# Tuning an antibody Fv against a STAS domain protein

The starting design is an antibody Fv modelled against a largely helical face of a STAS domain-containing protein from Actinomycetota.

Target sequence: MVDFHDEPPFLRCSGDEDRTTQSRRRRALSRALRARGELVVDLSELAWADASLMLDLMMVARRLRQVGHGMVLRGAQPQIARLIELVGLHRLPGVRVEPAPA

Starting design: VH: QVQLQQSGPRLVRPSQTLSLTCAISGDSISANLVYWSWIRQSPSRGLEWLGRTLIVLGVYNDYAVSVKSRITVNPDTSRNQFTLQLNSVTPEDTALYYCARGLQDDGIFTYAFDYWGQGTLVTVSS VL: QSALTQPASVSGSPGQSITISCTGTSSDVEELALVSWYQQHPDKAPKVLLYEVNERPSGVSSRFSGSKSGNTASLTISGLQAEDQADYHCSSVIDVDTIVFGGGTKLTVL

The predicted pose of the binder on its target:
């Protein structure tokens, strides 16, 4: 599941997200594209994802950067962190990764 | 130097399937984070993006709403090429068809197209 | 269906600067954040000039520059040359994954 909350801009990803769930997250991503500040993406409850979620987040990050906003990736579990590294989401300008909690 | 070479029939009858192939040289269809697209051009509609494919741990396709019920884009890693299939064509599908490579900036994809095929004019007529 | 609107034609004389506009359908500035520009000579495939508003690929002349303001992106060609006579197209991304093109602009060099 992918849910967007405004003020402050916050995107929560949880459960399993893949190509089959891609259409269901579109509304939340569309709202995130209009964020008026730094977007926090909470990945702490995301158990599984394929590349489709990461590609969507890369699109959001690129569009937010063009209007001067960053993206923070928070709480990725090891399997999600490896996927982030594979697609290069962490290398996009304006994207930073917070370390996982101890 | 990347080159895209198109092939396929130039005349298709209404209700049949339009099929085109784009062969890639100087790059790989599975190159990391490179999208491969089909785009068409007609005098009445101008340039029109139809769809794209990406290989990253799997195949990820996106299709334009106007054609998504009729279109399939298939990559073929063994032949280093990708195909367009457009089902149930009508004369409104008559156009100059291009394949194109997504431009990368520092190894990360963009939404621009830096290499294009030569174009294939497809006429849909009885 | 044109999500991006361009003027049908523009003209200029050698040495002048000209600007081609590309206007989206919304006042939101994010529609044109990923705008790119293409030059197309007769019987040729389009050639990318700019992407992401003003990024220039290697080998593209610095006479081509881009900007955006509000819901309008602009391509500026400075020091106009006869070889610049061509069709010019803008494109951008709407929604998350939909790529669209403008209707195209024919540039005539007088």
């Amino acid at each position: 599941m992918v849910d967007f909350h405004d003020e402050p801009p916050f995107l929560r990803c949880s459960g399993d997200e893949d190509r089959t769930t891609q259409s269901r997250r579109r509304r939340a991503l569309s709202r995130a594209l209009r964020a008026r500040g730094e977007l926090v993406v909470d990945l702490s409850e995301l158990a599984w994802a394929d590349a489709s979620l990461m590609l969507d987040l890369m699109m959001v990050a690129r569009r937010l950067r063009q209007v001067g906003h960053g993206m923070v990736l928070r709480g990725a579990q090891p399997q999600i962190a490896r996927l982030i590294e594979l697609v290069g989401l962490h290398r996009l300008p304006g994207v930073r990764v917070e370390p996982a909690p101890a | 130097q990347v080159q895209l070479q198109q092939s396929g029939p130039r005349l298709v009858r209404p209700s049949q399937t339009l099929s085109l192939t784009c062969a890639i040289s100087g790059d790989s269809i599975s190159a990391n984070l490179v999208y491969w697209s089909w785009i068409r051009q007609s005098p009445s509609r101008g340039l029109e993006w139809l769809g794209r494919t990406l290989i990253v741990l799997g195949v990820y396709n996106d299709y334009a709403v106007s054609v998504k019920s009729r279109i399939t884009v298939n990559p073929d890693t063994s032949r280093n090429q990708f195909t367009l299939q457009l089902n149930s064509v009508t004369p409104e599908d008559t156009a100059l068809y291009y394949c194109a490579r997504g431009l990368q900036d520092d190894g990360i994809f963009t939404y621009a197209f830096d290499y294009w095929g030569q174009g294939t004019l497809v006429t849909v007529s009885s | 269906q044109s999500a991006l609107t361009q003027p049908a034609s523009v003209s200029g004389s050698p040495g002048q600067s000209i600007t081609i506009s590309c206007t989206g359908t919304s006042s939101d500035v994010e529609e044109l954040a990923l705008v790119s520009w293409y030059q197309q000579h007769p019987d040729k495939a389009p050639k990318v000039l700019l992407y992401e508003v003003n990024e220039r690929p290697s080998g593209v002349s610095s006479r081509f520059s881009g900007s955006k303001s509000g819901n309008t992106a602009s391509l500026t060609i400075s020091g106009l040359q006869a070889e610049d006579q061509a069709d010019y197209h803008c494109s951008s991304v709407i929604d998350v994954d939909t790529i669209v093109f403008g209707g195209g602009t024919k540039l005539t060099v007088l």

Binder residues carry H: (heavy chain) or L: (light chain) and are numbered sequentially along each chain. Target residues have no prefix. All structures and outcomes here are predictions, with no affinity measurements behind them.

The heavy chain covers a hydrophobic patch that includes L55, M58, M59, L86, V87 and L92. The light chain reaches M59 too, and meets a basic rim, where L:E52 pairs with R62 and L:D97 with R26. Each step mutates the template, meaning the best design so far.

## Step 1: H:L57->W

Q: What does tryptophan do in place of this CDR-H2 leucine?

A: It is predicted to be deleterious. The leucine rests against L86, whereas the variant cannot be placed reliably on the target. The indole may be too bulky here.

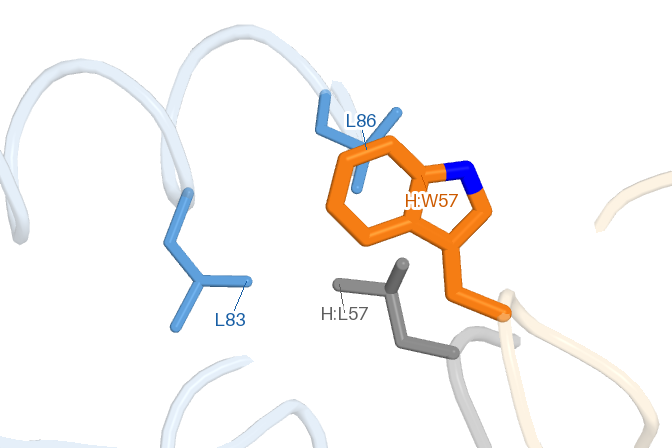
H:L57->W near L83 and L86, with the old side chain gray, the new one orange and target residues blue. Throughout, dashed lines are the polar contacts of just the one model drawn; the text follows the consensus of the predictions, so the two can differ.

## Step 2: L:E52->D

Q: How does a shorter acid fare in CDR-L2?

A: It is predicted to boost binding and joins the template. Aspartate keeps the salt bridge to R62. Nearby, L:L34 gains packing against R62 and a backbone hydrogen bond to Q66, while L:A33 shifts from Q66 to R63. The shorter side chain may draw the light chain closer to this helix.

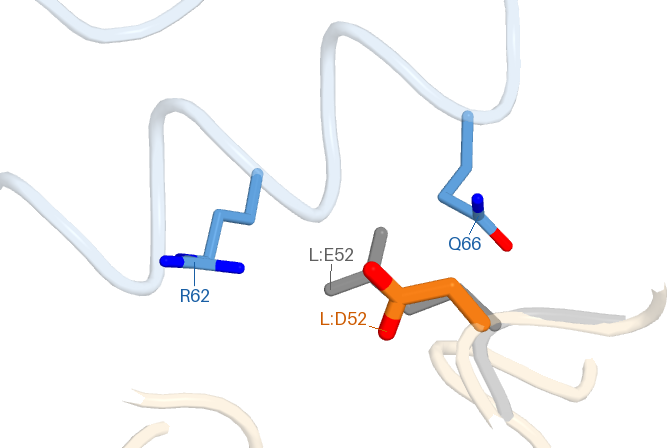
L:E52->D with target residues R62 and Q66.

## Step 3: L:A33->P

Q: What happens when proline replaces this CDR-L1 alanine?

A: The variant ranks far worse. Alanine sits against R63, but proline only grazes it, and the backbone hydrogen bond from L:D95 to R63 disappears. Proline seems to fit poorly as the loop sits in this template.

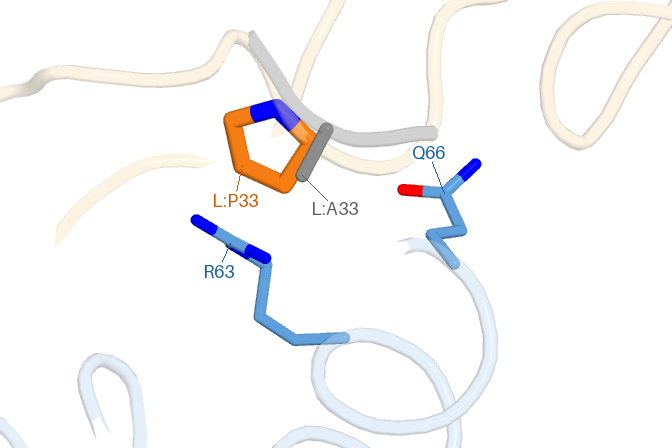
L:A33->P beside target R63 and Q66.

## Step 4: H:F109->R

Q: How does arginine compare with phenylalanine in CDR-H3?

A: It is predicted to diminish binding sharply. Phenylalanine lies against L55 and M58 while its backbone bonds to R62. Arginine trades these contacts for a hydrogen bond to the L55 backbone, and packing elsewhere on L86 and R91 is lost. A charge is probably costly on this nonpolar patch.

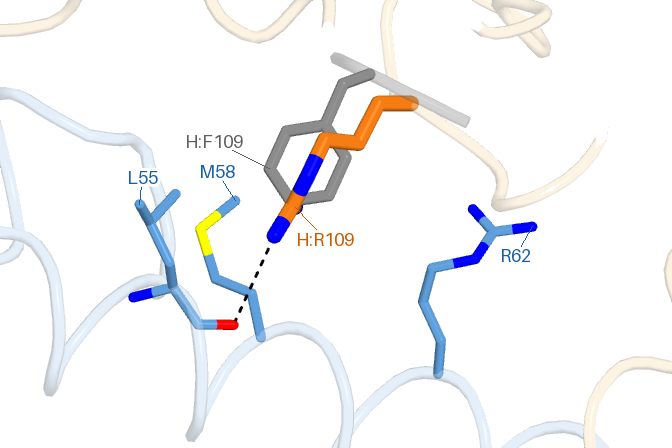
H:F109->R among target L55, M58 and R62.

## Step 5: H:Y60->E and L:D95->E

Q: What follows from placing glutamate in both CDR-H2 and CDR-L3?

A: The pair underperforms badly in silico. In the template, H:Y60 contacts R19, D50, A51, S52 and L55 and hydrogen-bonds to the A51 backbone, while the L:D95 backbone bonds to R63. The variant has no dependable pose. Losing the tyrosine is a plausible cause, but the two effects cannot be separated.

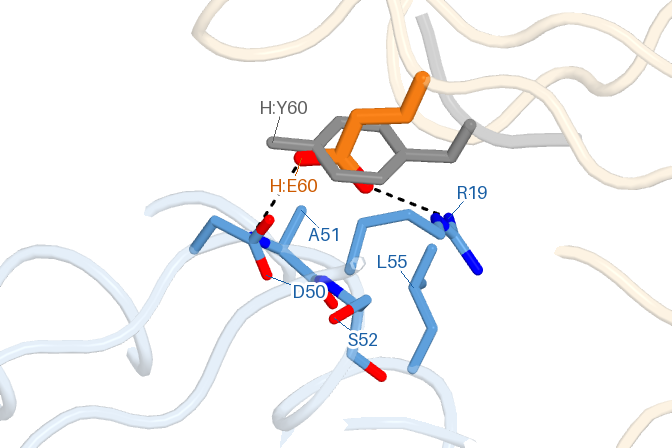
H:Y60->E with target R19, D50, A51, S52 and L55.

## Step 6: L:L34->N

Q: What if this CDR-L1 leucine becomes a polar residue of similar size?

A: The result is expected to be a much weaker binder. Leucine touches M59, R62 and Q66, and with asparagine the docking becomes uncertain. An amide probably makes a poor partner for methionine and the aliphatic stems of its neighbours.

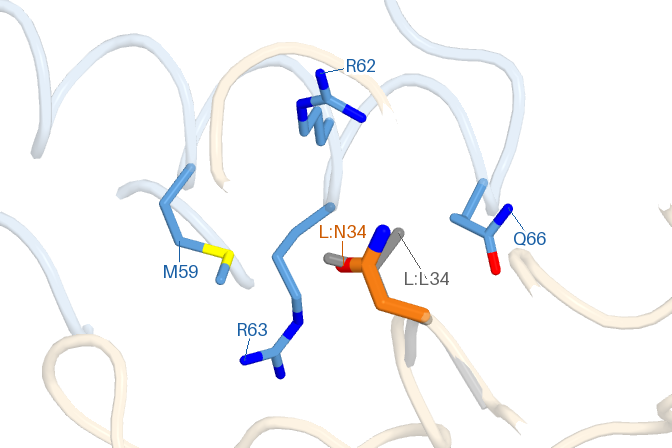
L:L34->N laid onto the earlier pose, near target M59, R62, R63 and Q66.

## Step 7: H:L57->F

Q: How does phenylalanine do at the position from step 1?

A: It ranks worse. The ring still meets L86, but neighbouring H:V56 loses its own contact there. Together with the tryptophan result, this suggests that the site prefers leucine's size and shape to an aromatic ring.

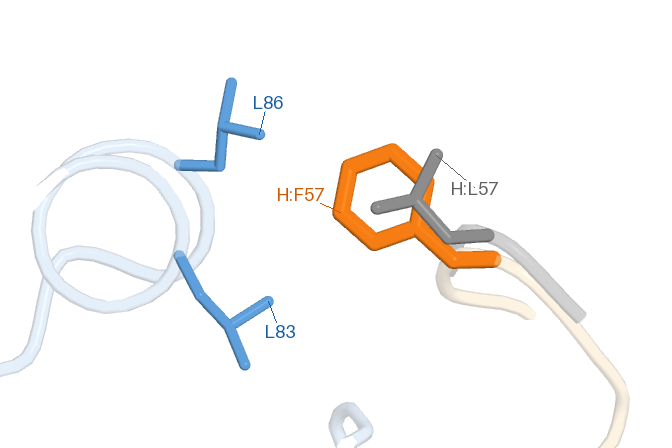
H:L57->F next to target L83 and L86.

## Step 8: H:L33->F

Q: What is the effect of the same substitution in CDR-H1?

A: It is predicted to be deleterious. Phenylalanine keeps the V87 contact and adds L55, but H:F109 comes off L55, H:V56 off L86 and H:I108 off R91. The ring appears to gain its contact at its neighbours' expense.

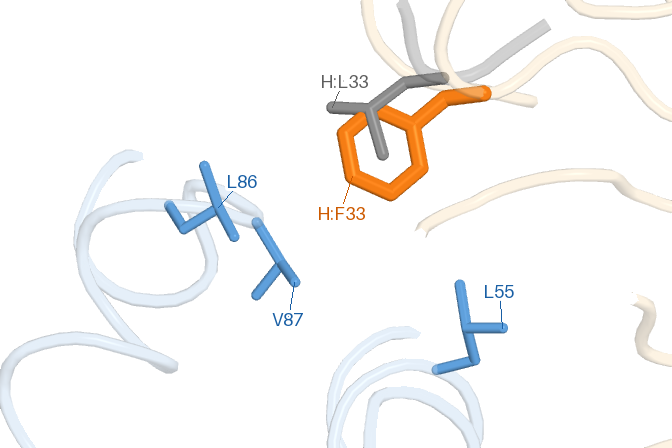
H:L33->F with target L55, L86 and V87.

## Step 9: H:F109->D

Q: How does the design respond to an acid at this CDR-H3 position?

A: It ranks far worse. No trustworthy pose emerges once the ring covering L55 and M58 is gone. Charges of both signs have now fared badly, which points to a need for a nonpolar side chain.

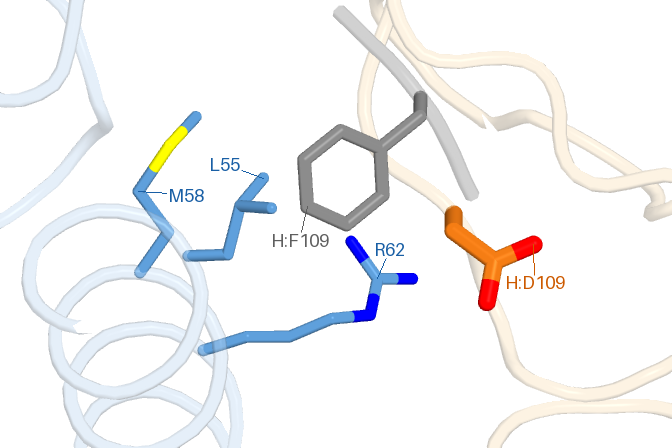
H:F109->D near target L55, M58 and R62.

## Step 10: H:Y60->W

Q: What comes of exchanging one aromatic for another in CDR-H2?

A: The mutation is predicted to be strongly deleterious. Tryptophan touches the same residues as tyrosine but lacks the hydrogen bond to the A51 backbone, and H:V56 leaves L86. The tyrosine hydroxyl probably matters, though added bulk may also contribute.

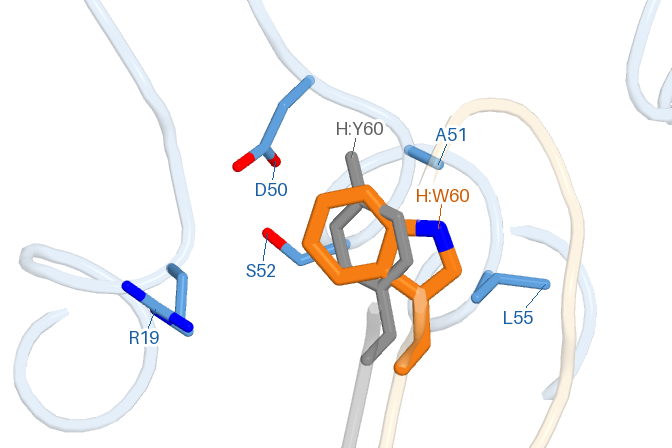
H:Y60->W against target R19, D50, A51, S52 and L55.

## Step 11: L:I94->T

Q: What does a smaller, polar, still branched residue do in CDR-L3?

A: It underperforms heavily in silico. Isoleucine only brushes R63, yet the threonine variant finds no reliable placement. The contacts do not explain this result.

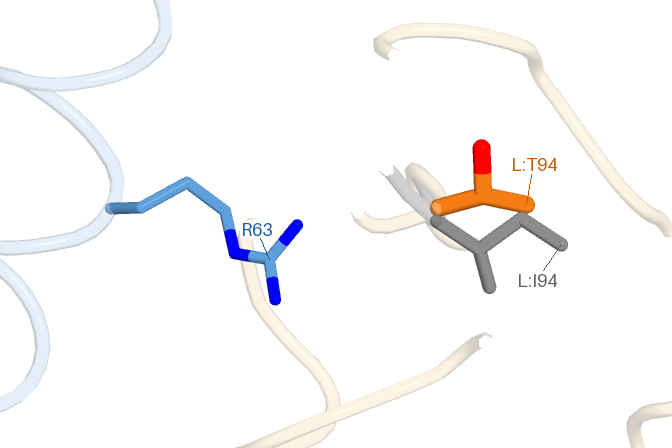
L:I94->T laid onto the earlier pose, beside target R63.

## Step 12: L:A33->V

Q: How does valine fare in place of the CDR-L1 alanine?

A: It is predicted to boost binding greatly and is carried forward. Alanine reaches only R63, whereas valine also meets the target's L33 and R34. Its branched side chain plausibly fills space between the two helical stretches.

The heavy chain's contacts shift too. H:L33 moves from V87 to M58, H:V56 moves from L86 to L55, H:I108 leaves R91, and H:D62 gains a hydrogen bond to Q22. Some of the benefit may come from this reseating.

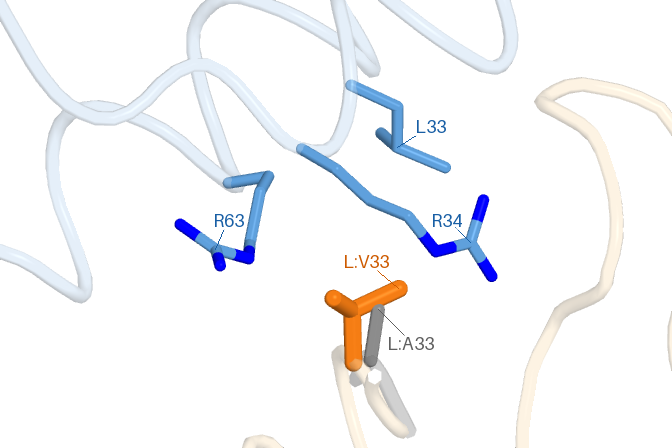
L:A33->V with target L33, R34 and R63, the old binder laid onto the new pose.

## Step 13: H:I108->F and H:F109->P

Q: What happens when adjacent CDR-H3 residues become phenylalanine and proline?

A: The pair outperforms the template in silico, and both mutations are kept. H:F108 retains isoleucine's contacts with M58 and L92 and adds R91 and P93. H:P109 gives up L55 but stays on M58 and M59, and makes a backbone hydrogen bond to R62. Unlike arginine or aspartate, proline keeps the site nonpolar, which may be why it is accepted. Neither mutation can be credited alone.

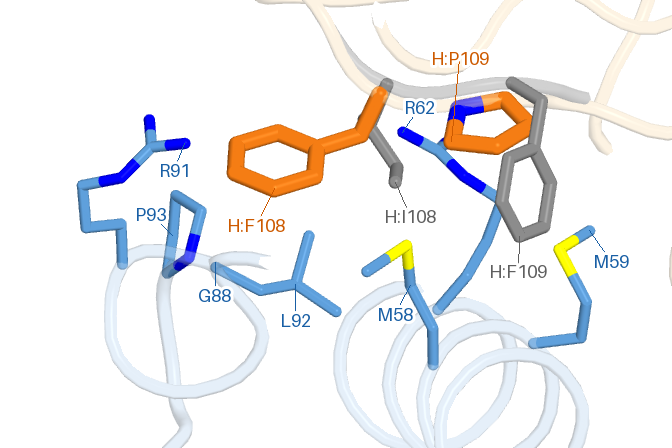
H:I108->F and H:F109->P with target M58, M59, R62, R91, L92 and P93.

## Step 14: L:V33->P

Q: What does proline do at this CDR-L1 position in the current template?

A: It is predicted to be neutral, so valine stays. Proline holds the target's L33 and R34 but loses R63, and H:P109 loses M58. New light-chain packing on R62 and Q66 may compensate. The contrast with step 3 suggests that proline's effect depends on its surroundings.

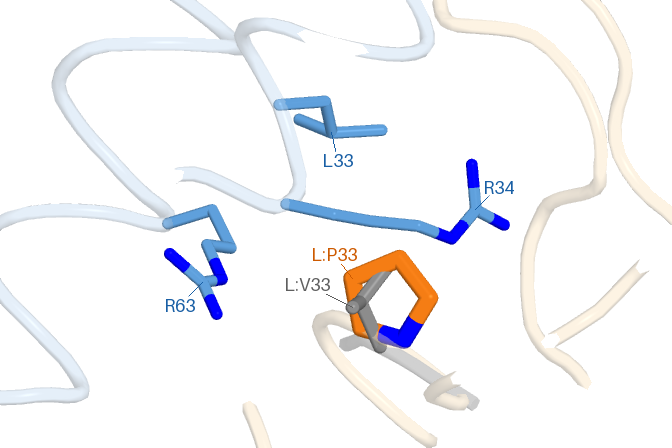
L:V33->P beside target L33, R34 and R63.

## Step 15: L:I94->Q

Q: How does glutamine compare with this CDR-L3 isoleucine?

A: It ranks about the same and is not adopted. Isoleucine now makes a backbone hydrogen bond to R34, while glutamine merely skims S30 and R34. A new contact between L:E30 and R34 may offset the loss.

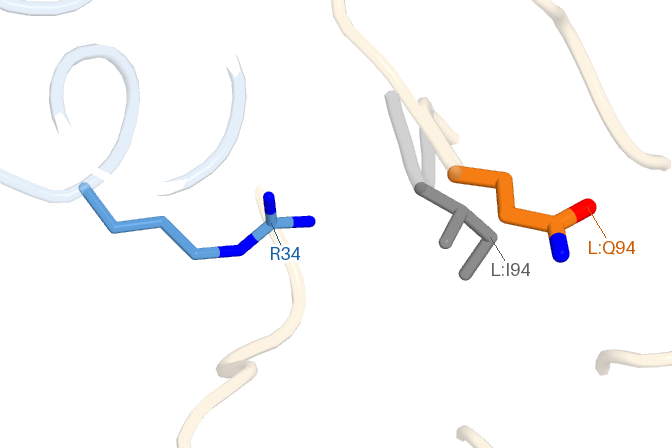
L:I94->Q near target R34.

## Step 16: H:V59->T

Q: What if a hydroxyl replaces a methyl on this CDR-H2 valine?

A: Predicted binding is essentially unchanged, and the template stands. Both residues hydrogen-bond to R19 through the backbone, which probably makes a side chain of similar shape easy to accept.

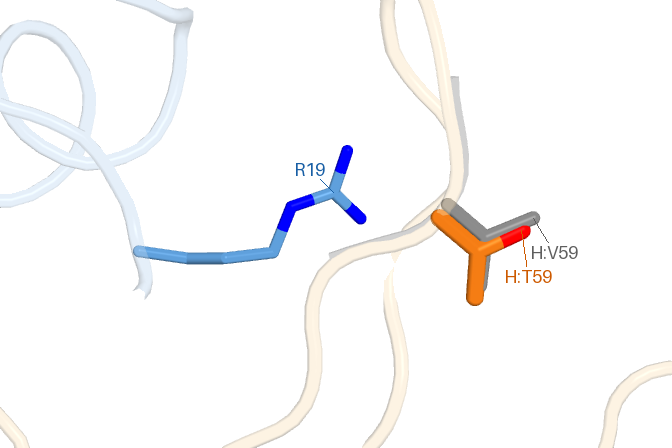
H:V59->T next to target R19.

## Step 17: L:I94->V

Q: What is the effect of trimming the CDR-L3 isoleucine to valine?

A: It is predicted to be neutral, and isoleucine remains. The backbone hydrogen bond to R34 persists. The side chain seems to matter little in this template, although threonine fares badly in the earlier one.

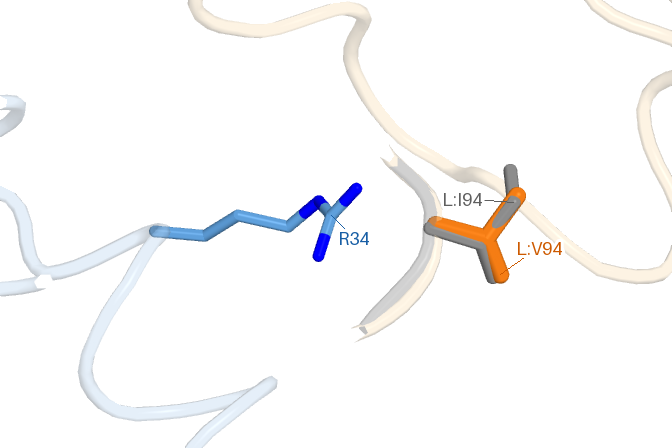
L:I94->V with target R34.

## Step 18: L:V93->W and L:D95->W

Q: How do two tryptophans fare in CDR-L3?

A: The variant is expected to be a far weaker binder and is set aside. L:W93 reaches M59 but loses valine's backbone bond to R34. L:W95 spreads over the target's R26, L29, S30, L33 and M59 but lacks aspartate's hydrogen bond to S30. Heavy-chain bonds around R19 and Q22 rearrange, and H:Y60 leaves L55. The extra packing apparently cannot repay these losses, though either mutation could be responsible.

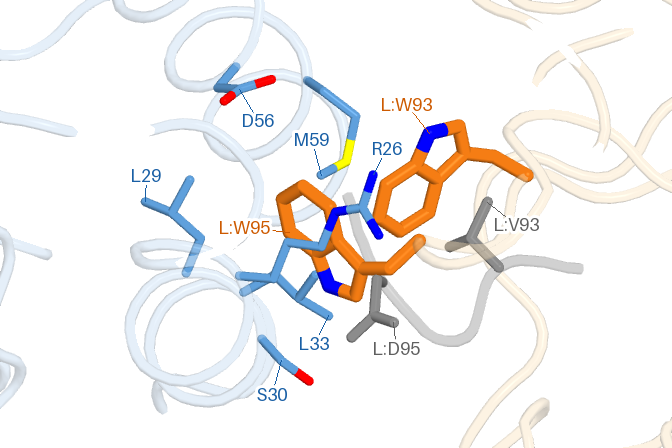
L:V93->W and L:D95->W with target R26, L29, S30, L33, D56 and M59.

## The resulting design

The best design of the series carries L:E52->D, L:A33->V, H:I108->F and H:F109->P. It ranks far better than the start, and its interface is modelled with confidence.

Final design: VH: QVQLQQSGPRLVRPSQTLSLTCAISGDSISANLVYWSWIRQSPSRGLEWLGRTLIVLGVYNDYAVSVKSRITVNPDTSRNQFTLQLNSVTPEDTALYYCARGLQDDGFPTYAFDYWGQGTLVTVSS VL: QSALTQPASVSGSPGQSITISCTGTSSDVEELVLVSWYQQHPDKAPKVLLYDVNERPSGVSSRFSGSKSGNTASLTISGLQAEDQADYHCSSVIDVDTIVFGGGTKLTVL

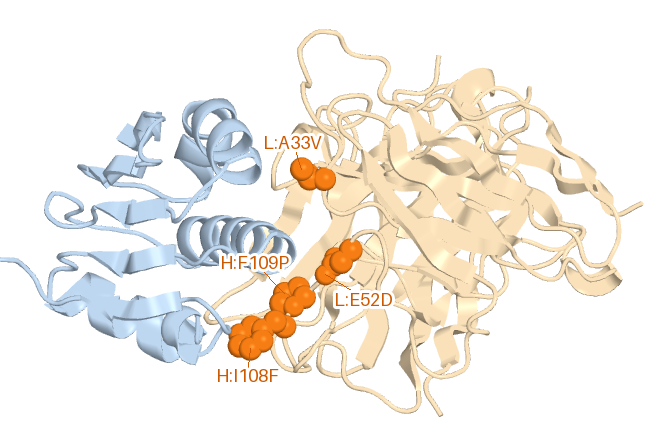
The whole final complex, with the target pale blue, the binder pale orange and side chains that differ from the start as orange spheres.

## What this target wants from a binder

The predictions favor well-fitted nonpolar side chains over the hydrophobic patch. These include leucines at H:33 and H:57, and the pair H:F108 and H:P109 across M58, M59 and the loop around L92. At H:60 they favor tyrosine, which combines broad packing with a hydrogen bond to the A51 backbone.

Along the basic rim, they favor valine at L:33 between R34 and R63, with proline comparable only in the later template, and leucine at L:34. Aspartate ranks above glutamate at L:52, facing R62. In the final model, H:D105, H:D106, L:E31 and L:D97 also pair with target arginines, though no step tests them.

The predictions argue against a charge at H:109, asparagine at L:34, aromatic rings at H:33 or H:57, tryptophan at H:60, and paired tryptophans at L:93 and L:95. H:59 and L:94, which bond through their backbones, allow some variation in the final template, though tolerance in one template may not carry over to another.